Mutational analysis of a minibinder against a Magnetococcales DUF177 protein

The site on this DUF177 domain-containing protein, from a Magnetococcales bacterium, posed a mixed chemical problem: a helix bearing both hydrophobic and polar side chains lay beside a glutamate-rich strand and loop. A binder had to cover nonpolar surface while compensating polar groups for the water they lost.

Target sequence: MTQDMTHEYTAVYKNDPFTVKFDVDKLKNGTYKIEGEVAPELWREACKQIKVAEGGRCSVDTVLKKAGGMLKFSGQITTTMMRECVRTLETFELTETYHFTEEVSLFDMEESEFMEVLQGQTLNMKDYFIQQIILYMTPYPIHPATLSAKEGEFDIKDGQEKRIQKEKEEKNPFSVLKGLKS

Starting 69-residue minibinder: MKAYNIFYLESNGSLIVFVSVLDDEISKEELKDIAYEVVDELKGEDPSIKDKKVKTRNFPKNRIKIRLR

Modelled complex:
Amino acid sequence: MTQDMTHEYTAVYKNDPFTVKFDVDKLKNGTYKIEGEVAPELWREACKQIKVAEGGRCSVDTVLKKAGGMLKFSGQITTTMMRECVRTLETFELTETYHFTEEVSLFDMEESEFMEVLQGQTLNMKDYFIQQIILYMTPYPIHPATLSAKEGEFDIKDGQEKRIQKEKEEKNPFSVLKGLKS
Amino acid sequence: MKAYNIFYLESNGSLIVFVSVLDDEISKEELKDIAYEVVDELKGEDPSIKDKKVKTRNFPKNRIKIRLR
């Protein structure tokens, strides 16, 4: 009511943003608002993909603009996740808000470091939001209570080494901590 | 060498790799070097994996996304 969203948007999706899918060939040029709380079942499934404990919540407030053979995707996602502290391995609740802008080409062209190209004809917003969450989420969460203690780089690395050992025991060969800060 | 974490996501037949570096002062050149090292290791373990463009545009400066398949 206090926002003049209908003047700016071709359509507004206000219910469950993880259910929104577009057939890009049929999608008219325009500006689309995609917002709302993710349904608990869909968020639980997403937490499995993100490899975090189930629980918490996710809300989305984003805009998709289609024009000139391009998709421009921007806005924010807010998550509350049950994260594992890298220092103590104890689970705690962490709320984060991610701000992003991304452009995706609809042209038949090769991807570059400056231009992502849509794979296929279907834009699945859940898949996009999950990728943004993984990209922006804090990779090394530390429980706020432990941050008040004077910490050295060693304490953070010790928790990371325990996490790496746990991942190796779960037979995940691609999750490996490499190198040291110079 | 910089310490980094790797996250793997299978999505619609694609393998997407996310690299997060501890040092938030890392240069984009150093970040790309790490990403290519990660890709080289994965190709050694799975020869069917081919190089893909590395995307750093509009990402946090200490994160990178790579689509491999």

All structures and binding effects here were computed and would need confirmation by experiment. Each mutant was built on and compared with the current lead, initially the starting design. Residues are the binder's unless assigned to the target.

The first mutant combined Ile16 to Leu, Arg57 to Glu and Asn58 to Ser. Ile16, on the second strand, had touched target Gln131, and the two loop residues target Phe114, Thr101 and Tyr136. With these mutations, predicted binding appeared greatly diminished. No reliable pose emerged, though Glu57 may have been repelled by the target's glutamates.

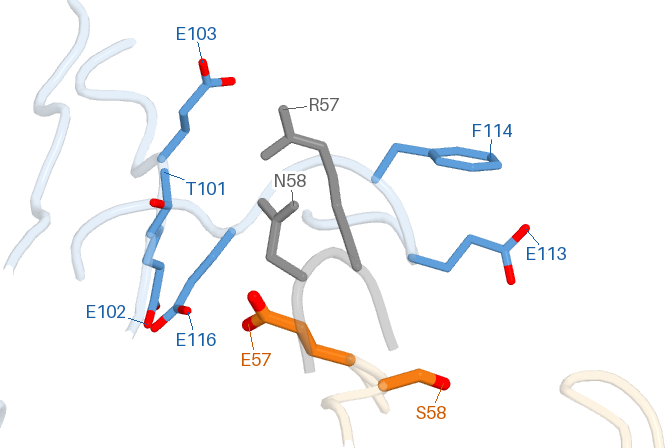
Arg57 to Glu and Asn58 to Ser, overlaid on the earlier pose near target Thr101 and Phe114, with old side chains gray, new ones orange and target residues blue. Dashes in these pictures mark polar contacts in a single prediction; the text counts only contacts that most of the models share.

Arg67 to Ile replaced a third-strand residue that had formed salt bridges with target Glu111 and Glu116. It left predicted binding essentially unchanged and was not kept. In a shifted pose, Ile67 rested against target Glu116, suggesting that these salt bridges were dispensable.

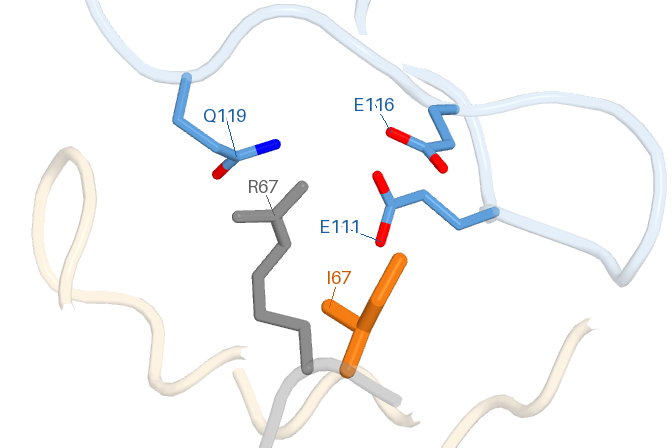
Arg67 to Ile, with target Glu111, Glu116 and Gln119.

Leu9 to Phe altered a first-strand contact with target Ile134, while Glu45 to Asp changed a helix residue with no steady partner. The pair was flagged for a possible loss of predicted affinity. Phe9 also reached target Gln49, Asp127, Ile130 and Gln131, but binder Asn12 lost its hydrogen bond to target Asp127. The larger ring may have displaced the strand.

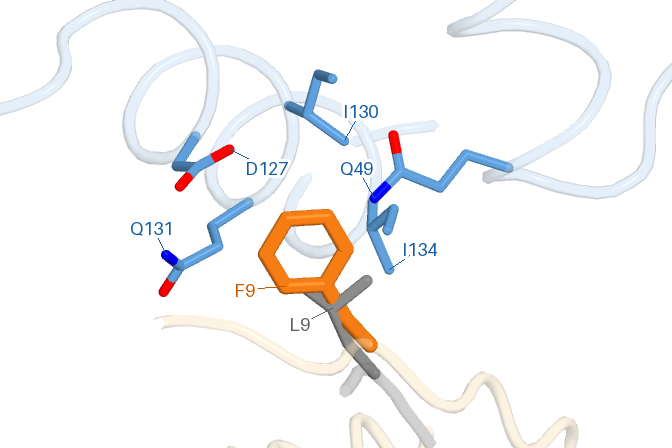
Leu9 to Phe, with target Gln49, Asp127, Ile130, Gln131 and Ile134.

Considered next were Ala3 to Ile, at a position without steady contact, and Tyr8 to Leu, which removed a ring that had grazed target Ser175. Together they tended to worsen modelled binding severely. The complex could not be placed reliably, and the sparse original contacts did not explain why.

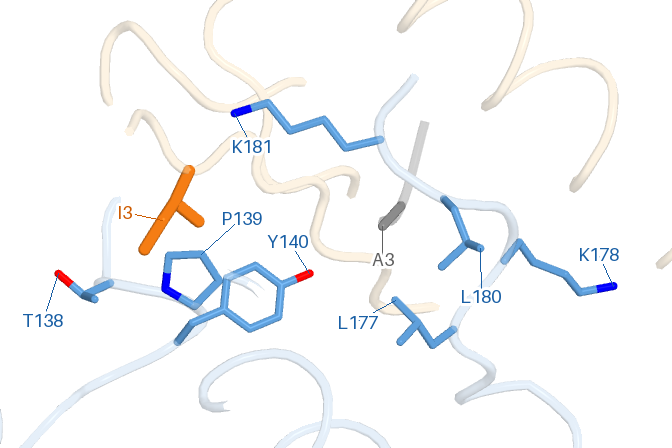
Ala3 to Ile, overlaid on the earlier pose near target Tyr140 and Leu180.

Leu22 to Pro and Lys53 to Ile changed loop residues lying against target Tyr140 and Ser112, respectively. If given both, the binder was expected to be a looser partner. Pro22 retained its contact, but Ile53 disengaged and Lys55 lost its salt bridge to target Glu116. Reduced positive charge beside the acidic loop may have contributed.

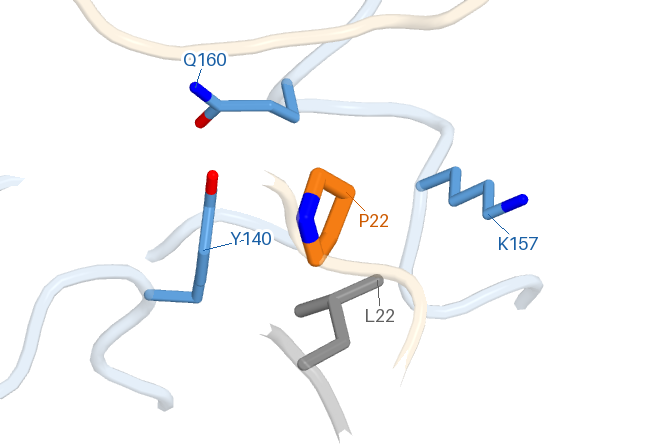
Leu22 to Pro, with target Tyr140, Lys157 and Gln160.

Met1 to Val, at the free terminus, accompanied Lys65 to Phe on the third strand. Lys65 had paired with target Glu116 and hydrogen-bonded to target Gln131. In the presence of both mutations, computed binding appeared sharply diminished. No dependable pose was found, plausibly because a phenyl ring could supply neither polar interaction.

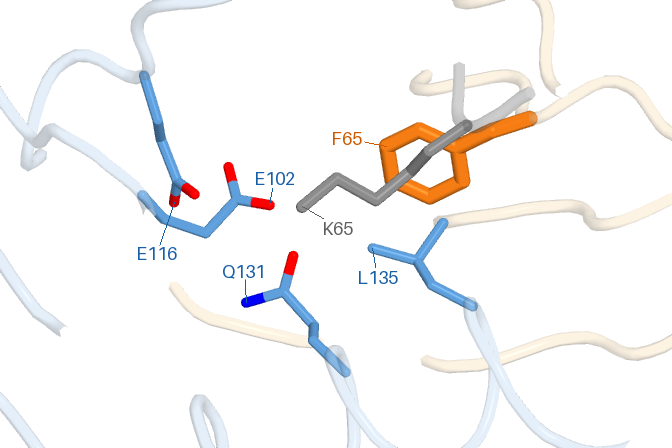
Lys65 to Phe, with target Glu116, Gln131 and Leu135.

Ser11 to Gln lengthened a first-strand side chain that had only brushed target Asp127 and Gln131. It strengthened predicted binding, and this mutant became the current lead. Gln11 lay against target Asp127 and hydrogen-bonded to target Gln131, while Tyr8 gained a backbone hydrogen bond to target Lys51. The longer amide probably spanned a gap that serine could not.

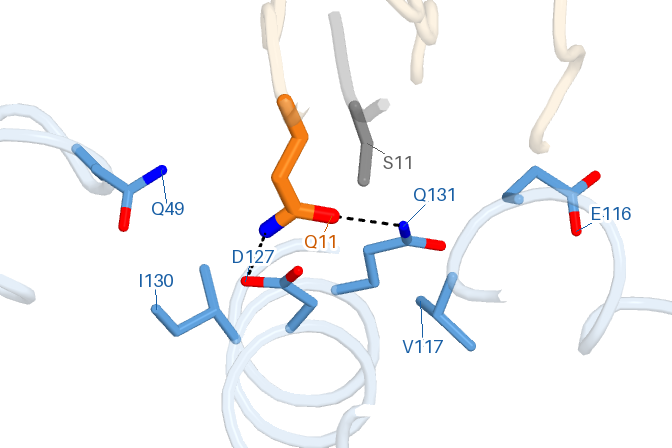
Ser11 to Gln, with target Asp127 and Gln131.

Ile16 to Val and Arg67 to Gly trimmed residues that between them had touched target Met115, Glu116 and Gln131. The combination was flagged for a large predicted affinity loss. Neither replacement held a steady contact. Valine was perhaps too short, and glycine may have loosened the third strand.

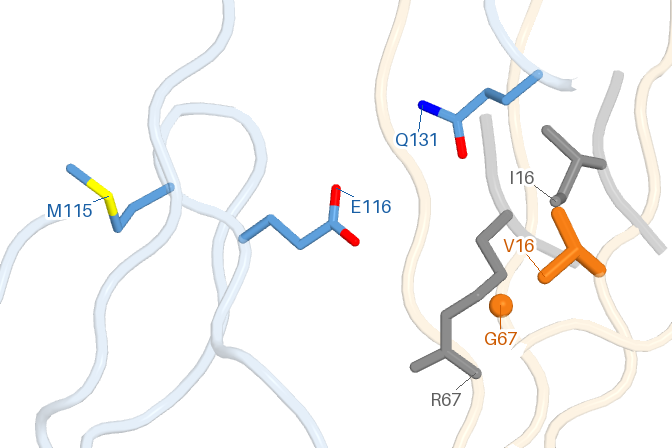
Arg67 to Gly and Ile16 to Val, with target Met115, Glu116 and Gln131.

Met1 to Ser, Asn58 to Asp and Phe59 to Lys were considered together. Met1 had been free, Asn58 had bonded through its backbone to target Tyr136, and Phe59 had touched target Glu113 and Leu135. The set tended to improve modelled binding and was carried forward. The new residues made little contact, but the pose shifted, pairing Lys32 with target Glu113 and Arg57 with target Glu102. The benefit may therefore have been indirect.

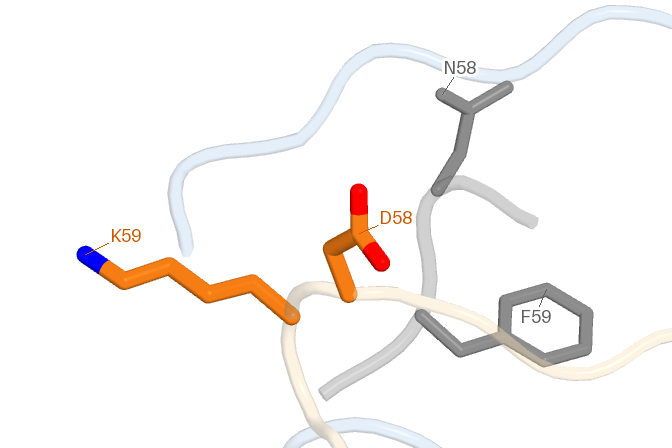
Phe59 to Lys and Asn58 to Asp, with the previous binder overlaid on the new pose.

Arg63 to Met and Arg67 to Glu altered the third strand. Arg63 had hydrogen-bonded to the target backbone from Leu135 through Met137, and Arg67 had touched target Gln119. If so engineered, the binder was predicted to be a much looser partner. Met63 kept only its contact with target Leu135, and Glu67 had no steady partner. Lost hydrogen bonds and charge repulsion were both plausible causes.

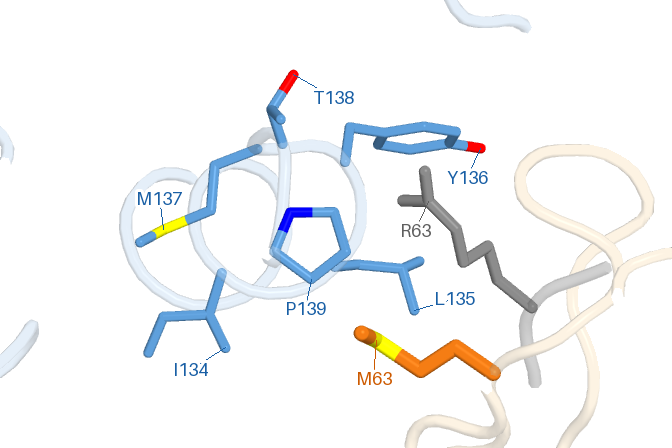
Arg63 to Met, with target Leu135, Tyr136, Met137 and Pro139.

Val54 to Pro and Lys59 to Tyr replaced loop residues that had skimmed target Ser112, Glu113 and Tyr136. In their presence, predicted binding appeared unaffected, and the current lead stood. Tyr59 hydrogen-bonded to target Glu102 and met target Leu135, but Arg57 lost those same partners, suggesting an even exchange.

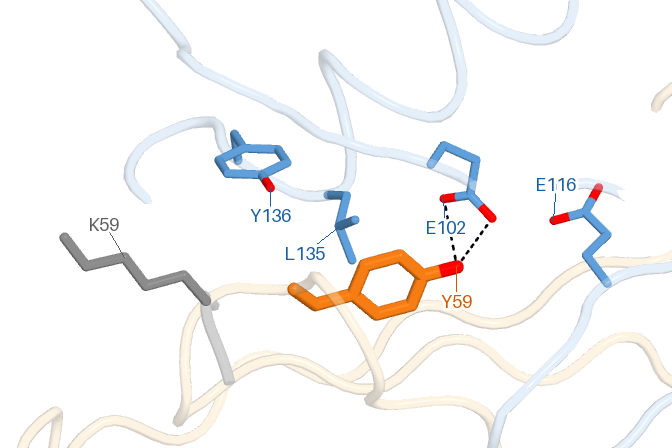
Lys59 to Tyr, with target Glu102, Leu135 and Tyr136.

Gln11 to Leu and Arg57 to Met replaced, respectively, a hydrogen-bond partner of target Asp127 and Gln131 and a salt-bridge partner of target Glu102. The mutations weakened computed binding. Both new side chains still touched the target helix, but the polar bonds were gone, implying that packing alone did not replace them.

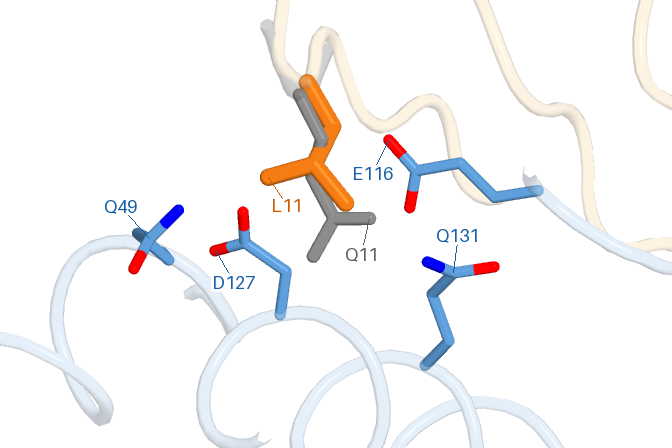
Gln11 to Leu near target Asp127 and Gln131, with the previous binder overlaid on the new pose.

Phe18 to Asp, Glu41 to Asp and Lys65 to Arg followed. Phe18, on the second strand, had covered target Gln131, Ile134 and Leu135; Glu41 had been unengaged; Lys65 had linked target Glu116 and Gln131. This mutant was flagged for a steep fall in predicted affinity. Arg65 kept both partners, whereas Asp18 scarcely reached the helix. Putting a charge against hydrophobic surface was the likeliest cause, though it was not tested alone.

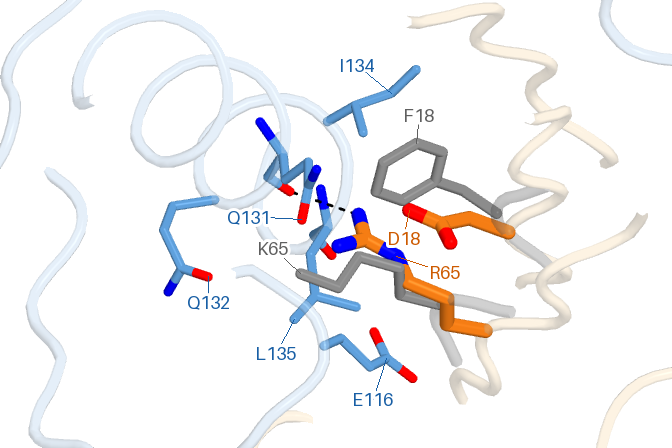
Lys65 to Arg and Phe18 to Asp, with target Glu116, Gln131, Ile134 and Leu135.

Next considered were Ile16 to Ala and Lys59 to Arg, at positions that had touched target Gln131 and, faintly, target Tyr136. They tended to worsen predicted binding. Arg59 formed salt bridges with target Glu102 and Glu116, but Arg57 lost its own and Ala16 fell out of contact. The new pairings apparently did not offset these losses.

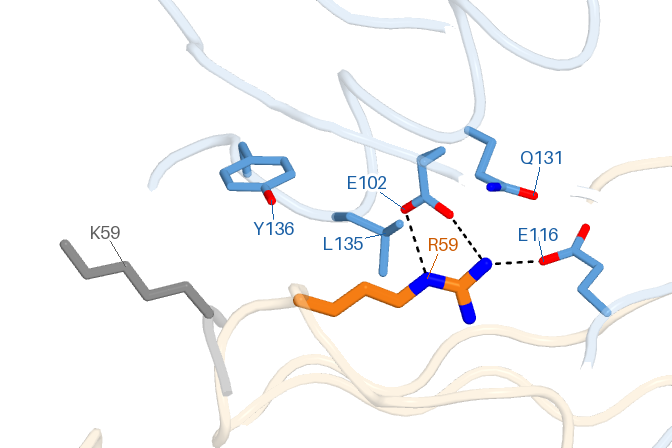
Lys59 to Arg, with target Glu102, Glu116 and Leu135.

Tyr4 to Leu, Lys55 to Glu and Pro60 to Gln changed residues beside target Tyr140, Glu113 and Tyr136, respectively. If all were introduced, the target was expected to find a far looser partner. Leu4 and Gln60 kept their neighbours, while Glu55 left target Glu113 and only grazed target Phe114, consistent with repulsion from the acidic loop.

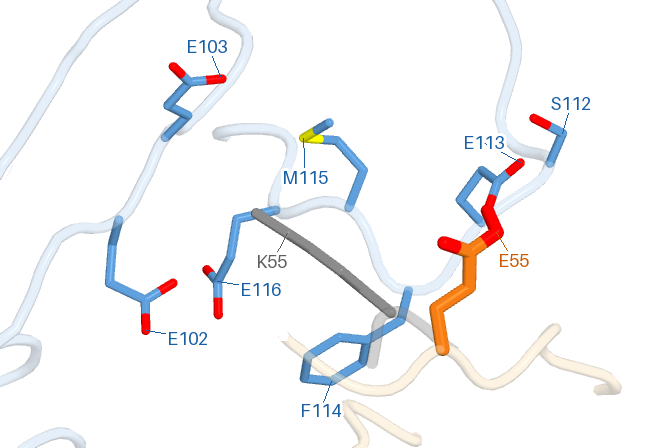
Lys55 to Glu, with target Glu102, Glu113, Phe114 and Glu116.

Leu9 to Met and Ile16 to Val altered contacts with target Ile134 and Gln131, respectively. With both present, modelled binding appeared strongly diminished. Met9 moved to target Asp127 and Gln131, Val16 disengaged, and Gln11 and Asn12 lost hydrogen bonds to target Asp127. The original shapes may have held these strands in position.

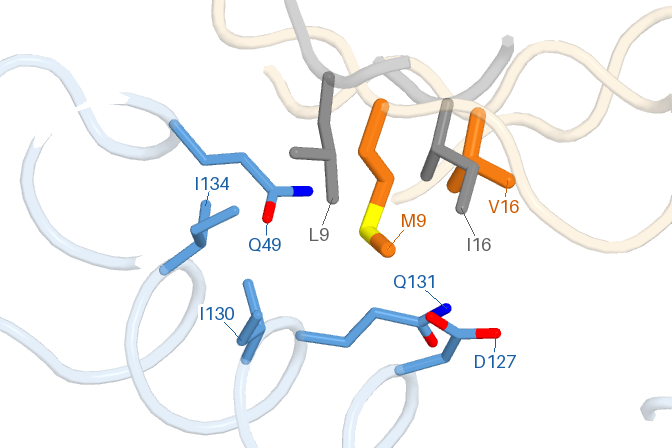
Leu9 to Met and Ile16 to Val, with target Asp127, Gln131 and Ile134.

Tyr8 to Lys, Lys53 to Arg and Arg67 to Gln replaced partners of target Lys51, Ser112 and Gln119, respectively. They weakened predicted binding. Arg53 kept its contact and Gln67 bonded to the backbone of target Val117, but the backbone hydrogen bond from position 8 disappeared, perhaps because lysine positioned the strand less well.

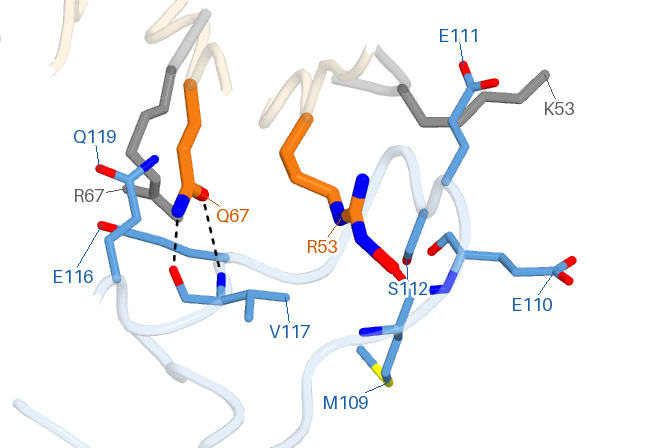
Lys53 to Arg and Arg67 to Gln near target Ser112, Val117 and Gln119, with the previous binder overlaid on the new pose.

Lys55 to Asn and Arg57 to Lys changed the loop, where Lys55 had touched target Glu113 and Arg57 target Glu102 and Leu135. The pair was flagged for a possible gain in predicted affinity and was kept. Asn55 preserved its contact, Lys57 formed a salt bridge with target Glu103, and Asp58 met target Thr101 and Glu102 while hydrogen-bonding to the backbone of target Glu103. Smaller side chains may have let the loop settle against the target strand.

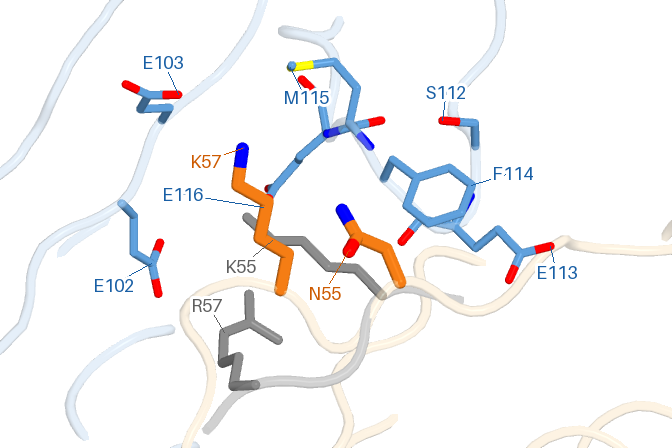
Lys55 to Asn and Arg57 to Lys, with target Glu102, Glu103 and Glu113.

This mutant was the best design overall, predicted to bind far better than the start through a confidently modelled interface. It carried Met1 to Ser, Ser11 to Gln, Lys55 to Asn, Arg57 to Lys, Asn58 to Asp and Phe59 to Lys.

Final sequence: SKAYNIFYLEQNGSLIVFVSVLDDEISKEELKDIAYEVVDELKGEDPSIKDKKVNTKDKPKNRIKIRLR

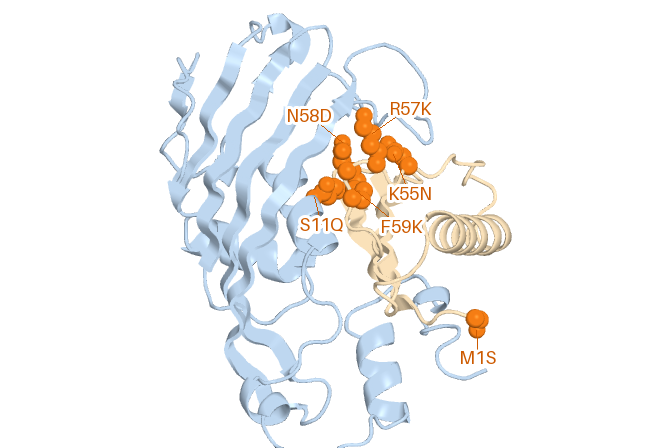
The final complex, with the target pale blue, the binder pale orange and side chains that differ from the start as orange spheres.

The predictions favored a hydrophobic centre of Phe7, Leu9 and Phe18 over target Ile50, Ile134 and Leu135, with Ile16 against target Gln131. Around it they favored polar side chains long enough to reach specific partners: Gln11 for target Asp127 and Gln131, Lys65 for target Glu116 and Gln131, and Arg63 for the target backbone at Leu135 and Met137. Lysines at 57 and 59 complemented target Glu102, Glu103 and Glu116, although positive charge was not needed everywhere, since Asn55, Asp58 and Ile67 were accommodated. The predictions disfavored mutants that reshaped Leu9 or Ile16, replaced Tyr8, put a charge at 18, made 11, 63 or 65 nonpolar, or placed glutamate at 55, 57 or 67. Only Gln11 and Ile67 were tested singly, so the other preferences remained inferences from contacts and combined mutations.